Q: The target is Rpo5, a subunit of archaeal DNA-directed RNA polymerase: MKKIDPTHHELVPEHVVLEEEEVEDLLQIYNITRDKLPLIKAADPVVKAIGARPGQVVKIIRRGSPAGEAVTYRLIIK

The starting binder is this nanobody: QVQLQESGGGLVQAGGSLRLSCAASGSVLDYDNYGWYRQAPGKQREFVAISAADFEPYAGSVKGRFTISRDNAKNTVYLQMNSLEPEDTAVYYCNVLTEYGNYWGQGTQVTVSA

Here is the predicted structure of the unmutated complex.
């Protein structure tokens, strides 16, 4: 039986864990604090698959043909 | 509902130390994200530190000088601030971020004199 890797499913966008320096830059660019980020659960299958943990920030990259690339960021909570 | 009360602020000389406390009441869990933020006069609120399970990131400007910790038995989070500089002058806010809500205390003033 073939296991489905949630990080490579066609409907699942790419998730990349940001380094803390990148998070600091991101927050300064958007002039927001960390608590203002949208949330994602540590139990999320993609978050688990990439080994990310609470308190980290993930970059989510969606690539669609009509809209091009869309990037969002989420703070991991438990 | 979560209610937060900060304490431990005050006036301190540059190079000195302070320990802030934030007592939480209500339904908070050991793995919720506890944090400290601060707002200096005329500036926007900025991130200082969080404690999130086993991960404790700090703002670059305070790294090595400030330490976040918590006492789960007292439902209290702390910020130990060493080697204080006048630039650390601000109102310091405690924050708890859960899947159910984003909760803030009223703040405690820290003033660092040259």
């Amino acid at each position: 039986m073939k296991k489905i890797d949630p990080t490579h499913h066609e409907l699942v966008p790419e998730h990349v864990v940001l380094e803390e320096e990148e998070v600091e830059d991101l927050l300064q660019i958007y002039n927001i604090t960390r608590d203002k980020l949208p949330l994602i659960k540590a139990a999320d299958p993609v978050v688990k698959a990439i080994g990310a943990r609470p308190g980290q920030v993930v970059k989510i990259i969606r690539r669609g043909s009509p809209a091009g690339e869309a990037v969002t960021y989420r703070l991991i909570i438990k | 509902q979560v209610q937060l009360q900060e304490s431990g602020g005050g006036l301190v000389q540059a190079g000195g130390s302070l320990r802030l406390s934030c007592a939480a009441s209500g339904s908070v869990l050991d793995y919720d994200n506890y944090g400290w933020y601060r707002q200096a006069p005329g500036k926007q609120r900025e991130f200082v530190a969080i404690s999130a399970a086993d991960f404790e990131p700090y703002a670059g400007s305070v790294k090595g000088r400030f330490t976040i910790s918590r006492d789960n038995a007292k439902n209290t989070v702390y910020l130990q601030m060493n080697s204080l500089e006048p630039e650390d002058t601000a109102v310091y806010y405690c924050n708890v971020l859960t899947e159910y809500g984003n909760y803030w205390g009223q703040g405690t003033q820290v003033t660092v004199s040259a």

Where do they meet?

A: All structures and binding effects here are computed, not measured. Numbering is sequential along each chain, not by an antibody scheme. In the binder's CDR2, F55 lies against target E20, R53, G55 and Q56, and D54 forms a salt bridge with target R53. CDR1 reaches target K78, CDR3 meets target D35, L39 and K41, and the framework covers target N31, T33, R34 and D35. This design is the first template, the best so far on which each variant is built.

Q: What do I50→H and F55→Q do in CDR2?

A: They are expected to reduce affinity. Binder I50 only grazes target R34 and G55, whereas F55 covers a broad patch. Losing that ring may be the cost, but the variant cannot be placed reliably and the two mutations are not separated.

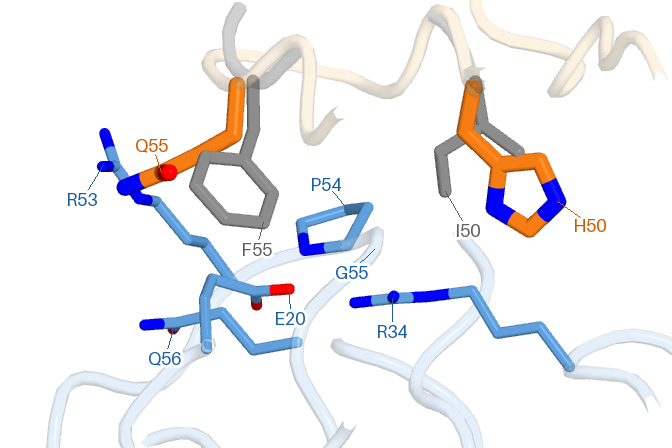
F55→Q and I50→H on the template's pose near target E20, R34 and R53, with old side chains gray, new ones orange and target residues blue. In every panel, a dashed line is a polar contact in that particular model; some don't hold up in repeat predictions, and the text doesn't count them.

Q: And P57→L, in the same loop?

A: This is expected to reduce affinity. Binder P57 rests against target E20 and R34. Proline restricts the backbone, so it may hold the loop in shape, though leucine's position is uncertain.

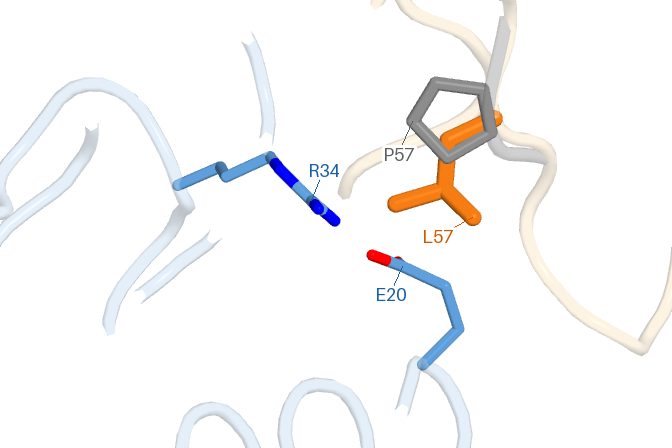
P57→L on the template's pose, beside target E20 and R34.

Q: What about N33→V in CDR1, with A53→M and F55→G in CDR2?

A: Affinity is expected to fall. Binder N33 and A53 make only glancing contacts, while glycine strips away the well-packed side chain at 55. That is a plausible cause, but there is no dependable pose to support it.

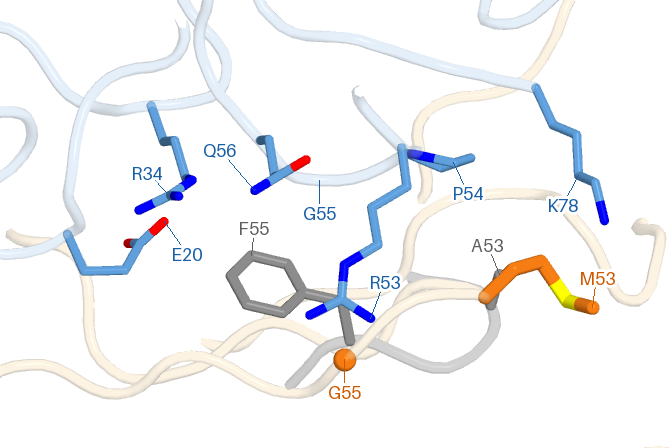
F55→G and A53→M on the template's pose, near target E20, R53 and P54.

Q: How does Y31→R fare in CDR1?

A: Predicted affinity is about the same, so the template stays. Arginine lies against target K78 as tyrosine does, and binder I50 settles against target R34. The positive charge beside lysine seems to be tolerated.

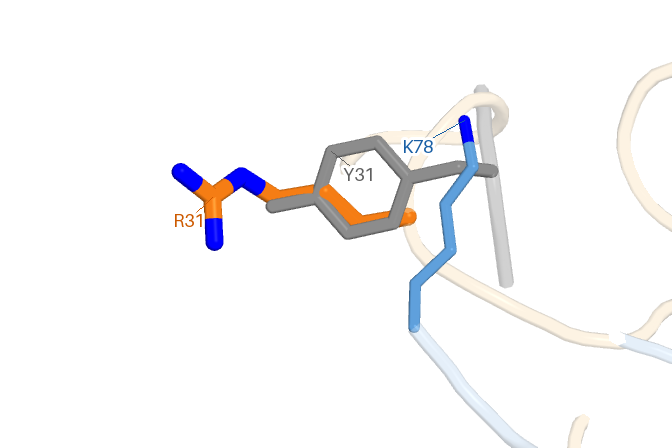
Y31→R beside target K78.

Q: And A59→V in CDR2 with N102→P in CDR3?

A: The pair is expected to reduce affinity. Binder A59 brushes target E24, and binder N102 hydrogen-bonds to target D35. Proline cannot donate that bond and may bend the loop, but the pose is unresolved and valine could contribute.

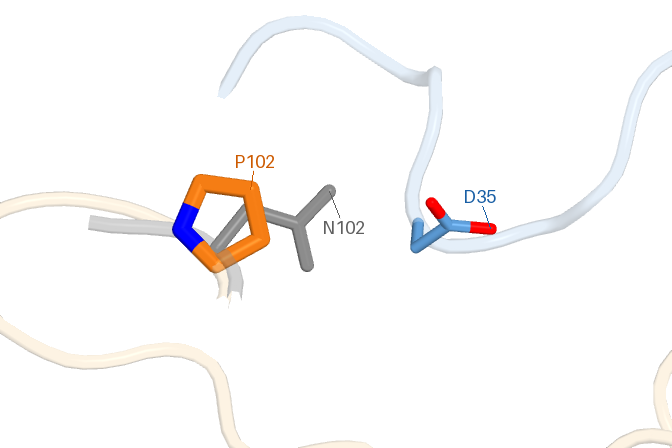
N102→P on the template's pose, beside target D35.

Q: What does F55→N do alone?

A: It is expected to reduce affinity. No reliable pose emerges, but the loss can now be assigned to binder position 55. Small, polar asparagine probably cannot cover target E20, R53, G55 and Q56 as the ring does.

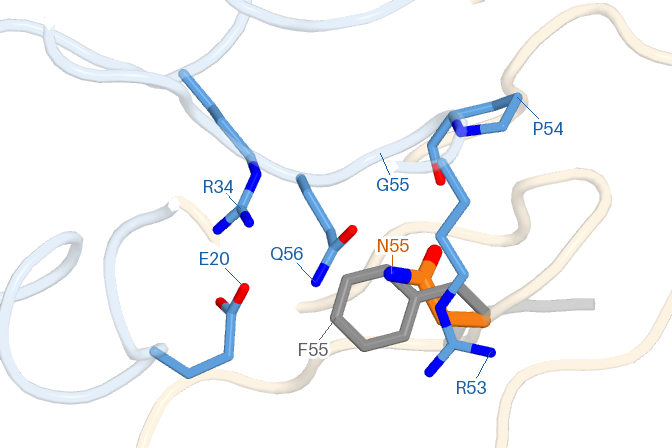
F55→N on the template's pose, near target E20, R53, G55 and Q56.

Q: What about A53→D and Y58→N in CDR2?

A: They are expected to enhance affinity, and both enter the template. Binder position 53 loses a faint contact with target P54, and position 58 has no consistent contact before or after. Binder I50 now presses against target R34, so the effect may be indirect; the mutated residues' own contacts do not explain it.

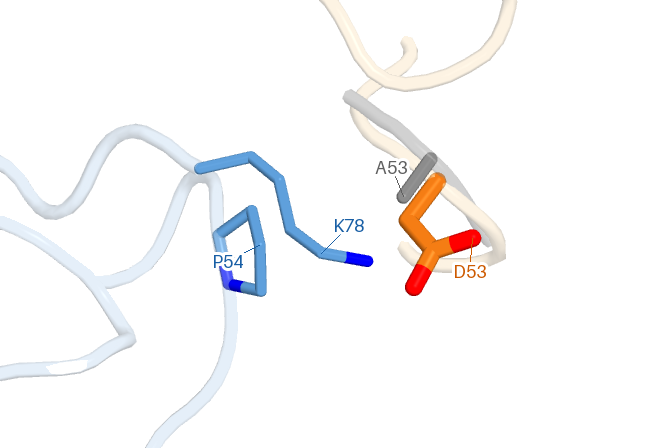
A53→D near target P54 and K78.

Q: And N33→L in CDR1?

A: It is expected to enhance affinity and is kept. Asparagine only skims target P54, G55 and L75 through I77, whereas leucine sits against L75 on a target strand. This hydrophobic match seems to outweigh the lost packing between binder F47 and target R34.

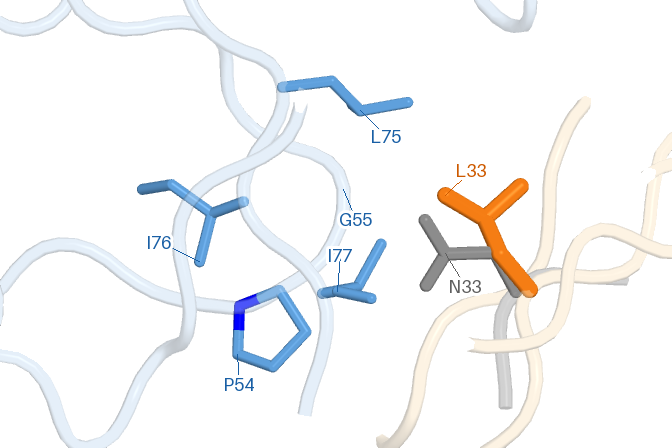
N33→L near target P54, G55, L75, I76 and I77.

Q: How do I50→V and F55→L fare?

A: They are expected to reduce affinity sharply. In the template, binder I50 meets target R34 and G55, and binder F55 still covers its patch. The variant has no trustworthy pose. Both replacements are hydrophobic but smaller, which suggests that size and shape matter at one or both positions.

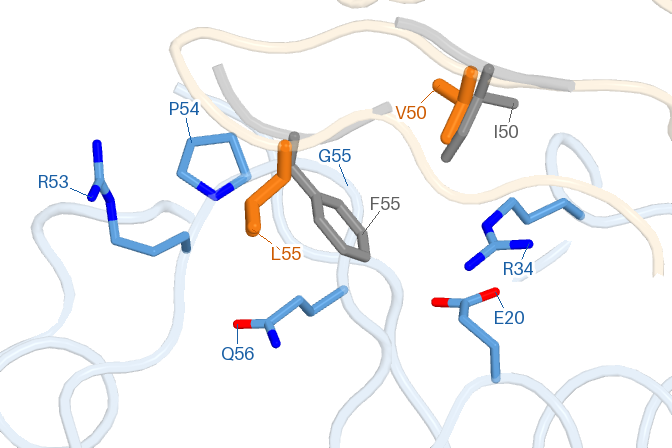
F55→L and I50→V near target E20, R34, G55 and Q56.

Q: What about L33→E?

A: A large drop in affinity is predicted. Glutamate's placement is uncertain, but it replaces the leucine touching target L75. Burying a charge against that nonpolar side chain would probably be costly.

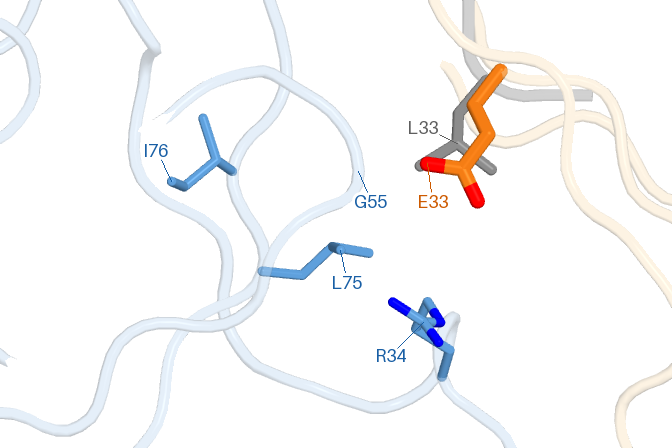
L33→E on the template's pose, near target G55 and L75.

Q: And D54→P in CDR2?

A: This is expected to reduce affinity greatly. The salt bridge to target R53 gives way to a faint touch, and binder F55 also loses its packing against that arginine. Both the missing charge and proline's backbone constraint could be responsible.

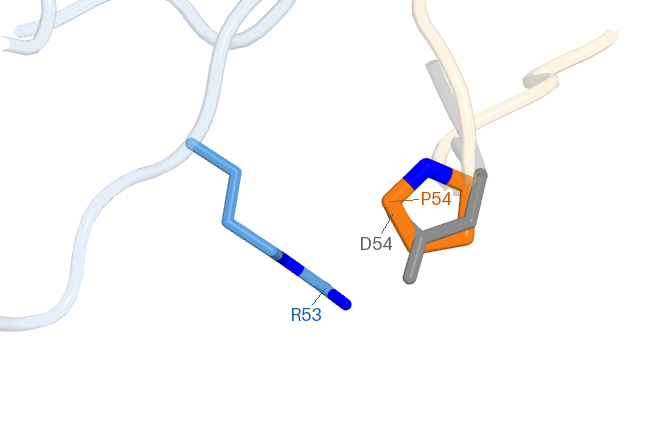
D54→P beside target R53.

Q: What do F55→H and A59→L in CDR2 do with N95→V in CDR3?

A: Expected affinity falls steeply. Binder A59 and N95 only brush target E24 and D35, respectively. Histidine is aromatic, but smaller and more polar than phenylalanine, so it may cover the patch poorly. With three mutations and no clear pose, the cause stays open.

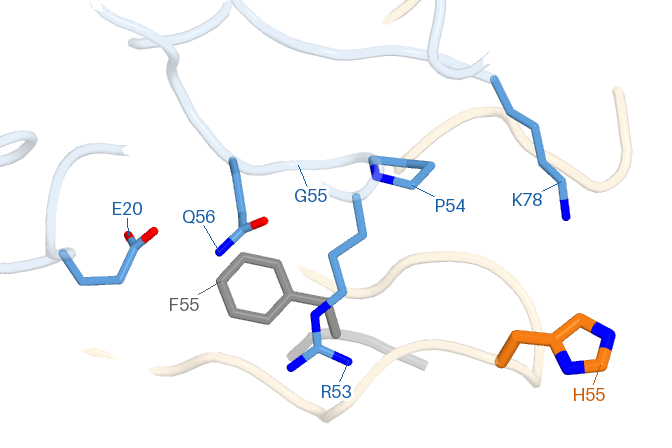
F55→H on the template's pose, near target E20, R53, G55 and Q56.

Q: How about N102→S?

A: It is expected to enhance affinity and joins the template. Serine keeps both the hydrogen bond and the packing with target D35, while binder W104 gains contact with target T33. The shorter side chain may let the neighboring framework settle closer.

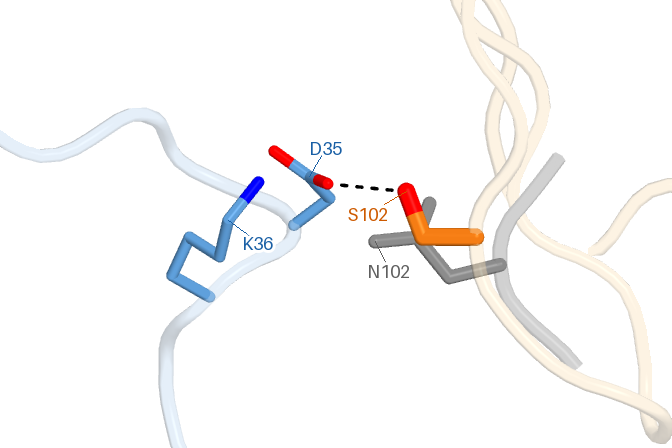
N102→S near target D35 and K36.

Q: And Y31→D?

A: Affinity is expected to stay about level, so the mutation is not kept. Binder Y31 has no persistent contact in this template, and aspartate lies against target K78. The opposite charges bring no evident benefit.

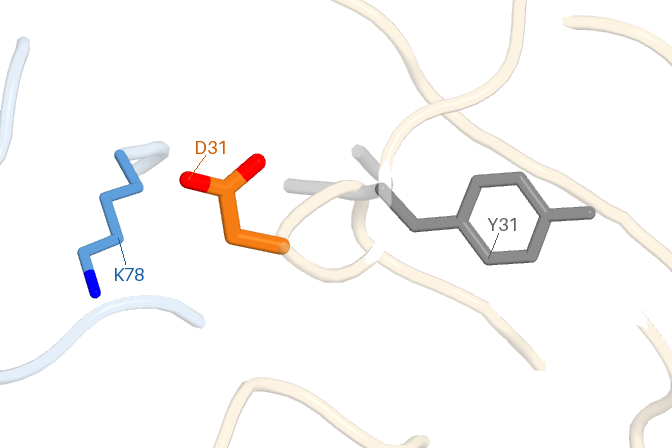
Y31→D beside target K78, with the old binder laid onto the new pose.

Q: What about D53→E and F55→Y in CDR2, with L97→I in CDR3?

A: Together they are expected to enhance affinity, and all three are carried forward. Binder Y55 keeps the ring's packing against target E20, G55 and Q56 and adds a hydrogen bond to E20, a natural partner for a hydroxyl. Binder I97 fits against target D35 and L75, where leucine only grazes L39, L75 and I77.

Binder position 53 trades packing against target P54 for a light touch on K78, and binder L33 gains contact with target G55. No single mutation can take the credit.

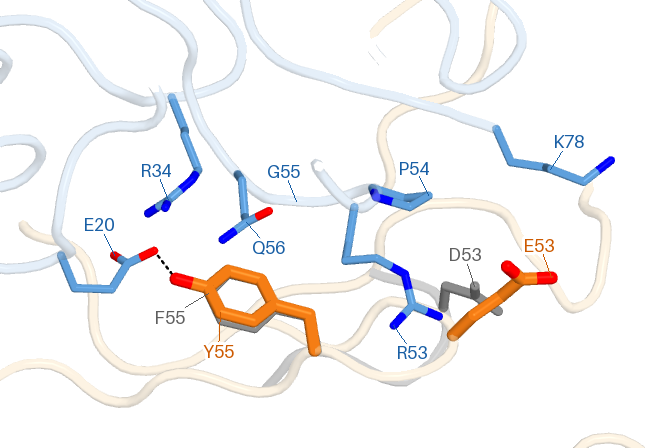
F55→Y and D53→E near target E20, P54, G55, Q56 and K78.

Q: What does Y31→D do on this template?

A: It is expected to leave affinity essentially unchanged, and tyrosine stays. Aspartate keeps the packing against target K78 and adds a salt bridge. The cost of drawing both charges away from water may offset their attraction.

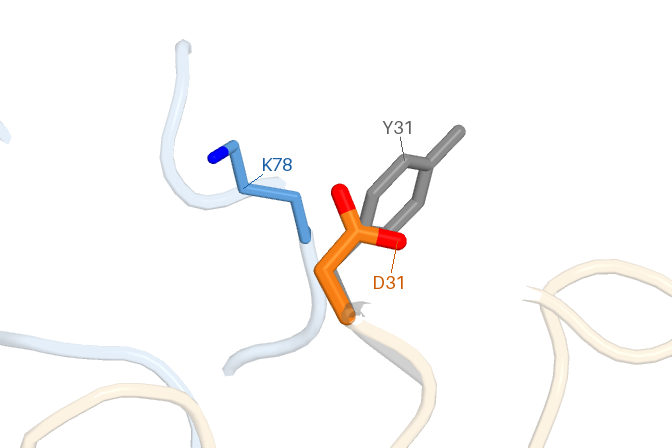
Y31→D beside target K78.

Q: And A52→G, E53→D and N58→Y in CDR2?

A: Little change in affinity is predicted, so the template stands. Glycine gives up alanine's contact with target P54, binder D53 forms a salt bridge with target K78, and position 58 still only skims target E24. Elsewhere, binder L33 gains contact with target P54 and binder Q44 hydrogen-bonds to target N31, but binder G60 loses its backbone hydrogen bond to target E24. These changes may cancel out.

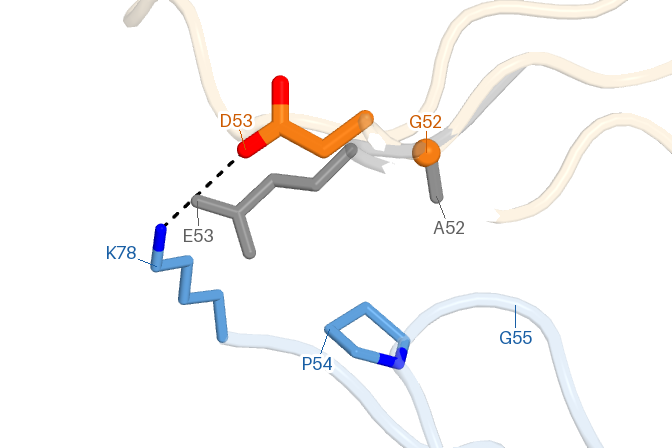
E53→D and A52→G near target P54, G55 and K78.

Q: Which design comes out best overall?

A: The one carrying N33→L, A53→E, F55→Y, Y58→N, L97→I and N102→S: QVQLQESGGGLVQAGGSLRLSCAASGSVLDYDLYGWYRQAPGKQREFVAISAEDYEPNAGSVKGRFTISRDNAKNTVYLQMNSLEPEDTAVYYCNVITEYGSYWGQGTQVTVSA

Together these are expected to enhance affinity greatly over the start, although the modelled interface is only moderately certain.

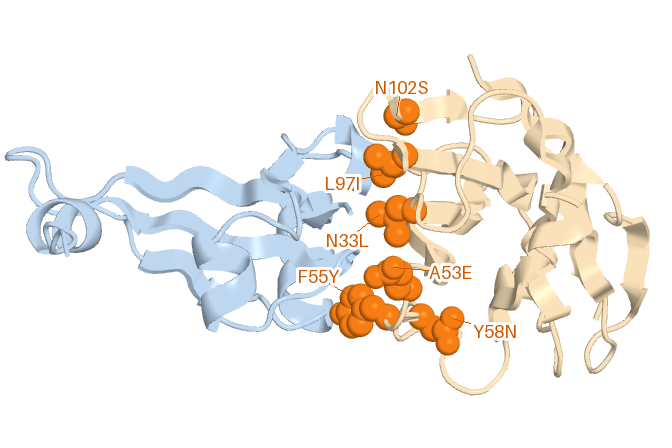
The final complex, with the target pale blue, the binder pale orange and side chains that differ from the start as orange spheres.

Q: What does this target want from a binder?

A: The predictions favor a large aromatic side chain at binder position 55, with tyrosine able to hydrogen-bond to target E20. They favor leucine at 33 against target L75, and a small hydrogen-bonding residue at 102 facing target D35. Isoleucine at 97 also fits, though it is never tested alone. Binder P57 and D54 are worth keeping, even though the latter's salt bridge is not among the final contacts.

Around these, binder I50 meets target R34 and G55, binder E99 pairs with target K41, and framework Y37, R45 and W104 gather around target T33.

The predictions disfavor a negative charge at binder position 33, proline at 54 and a small polar residue at 55. Other smaller side chains at 55, replacements at 50 and proline at 102 also fare poorly, but are seen only in combinations. New salt bridges to target K78 bring no clear predicted gain.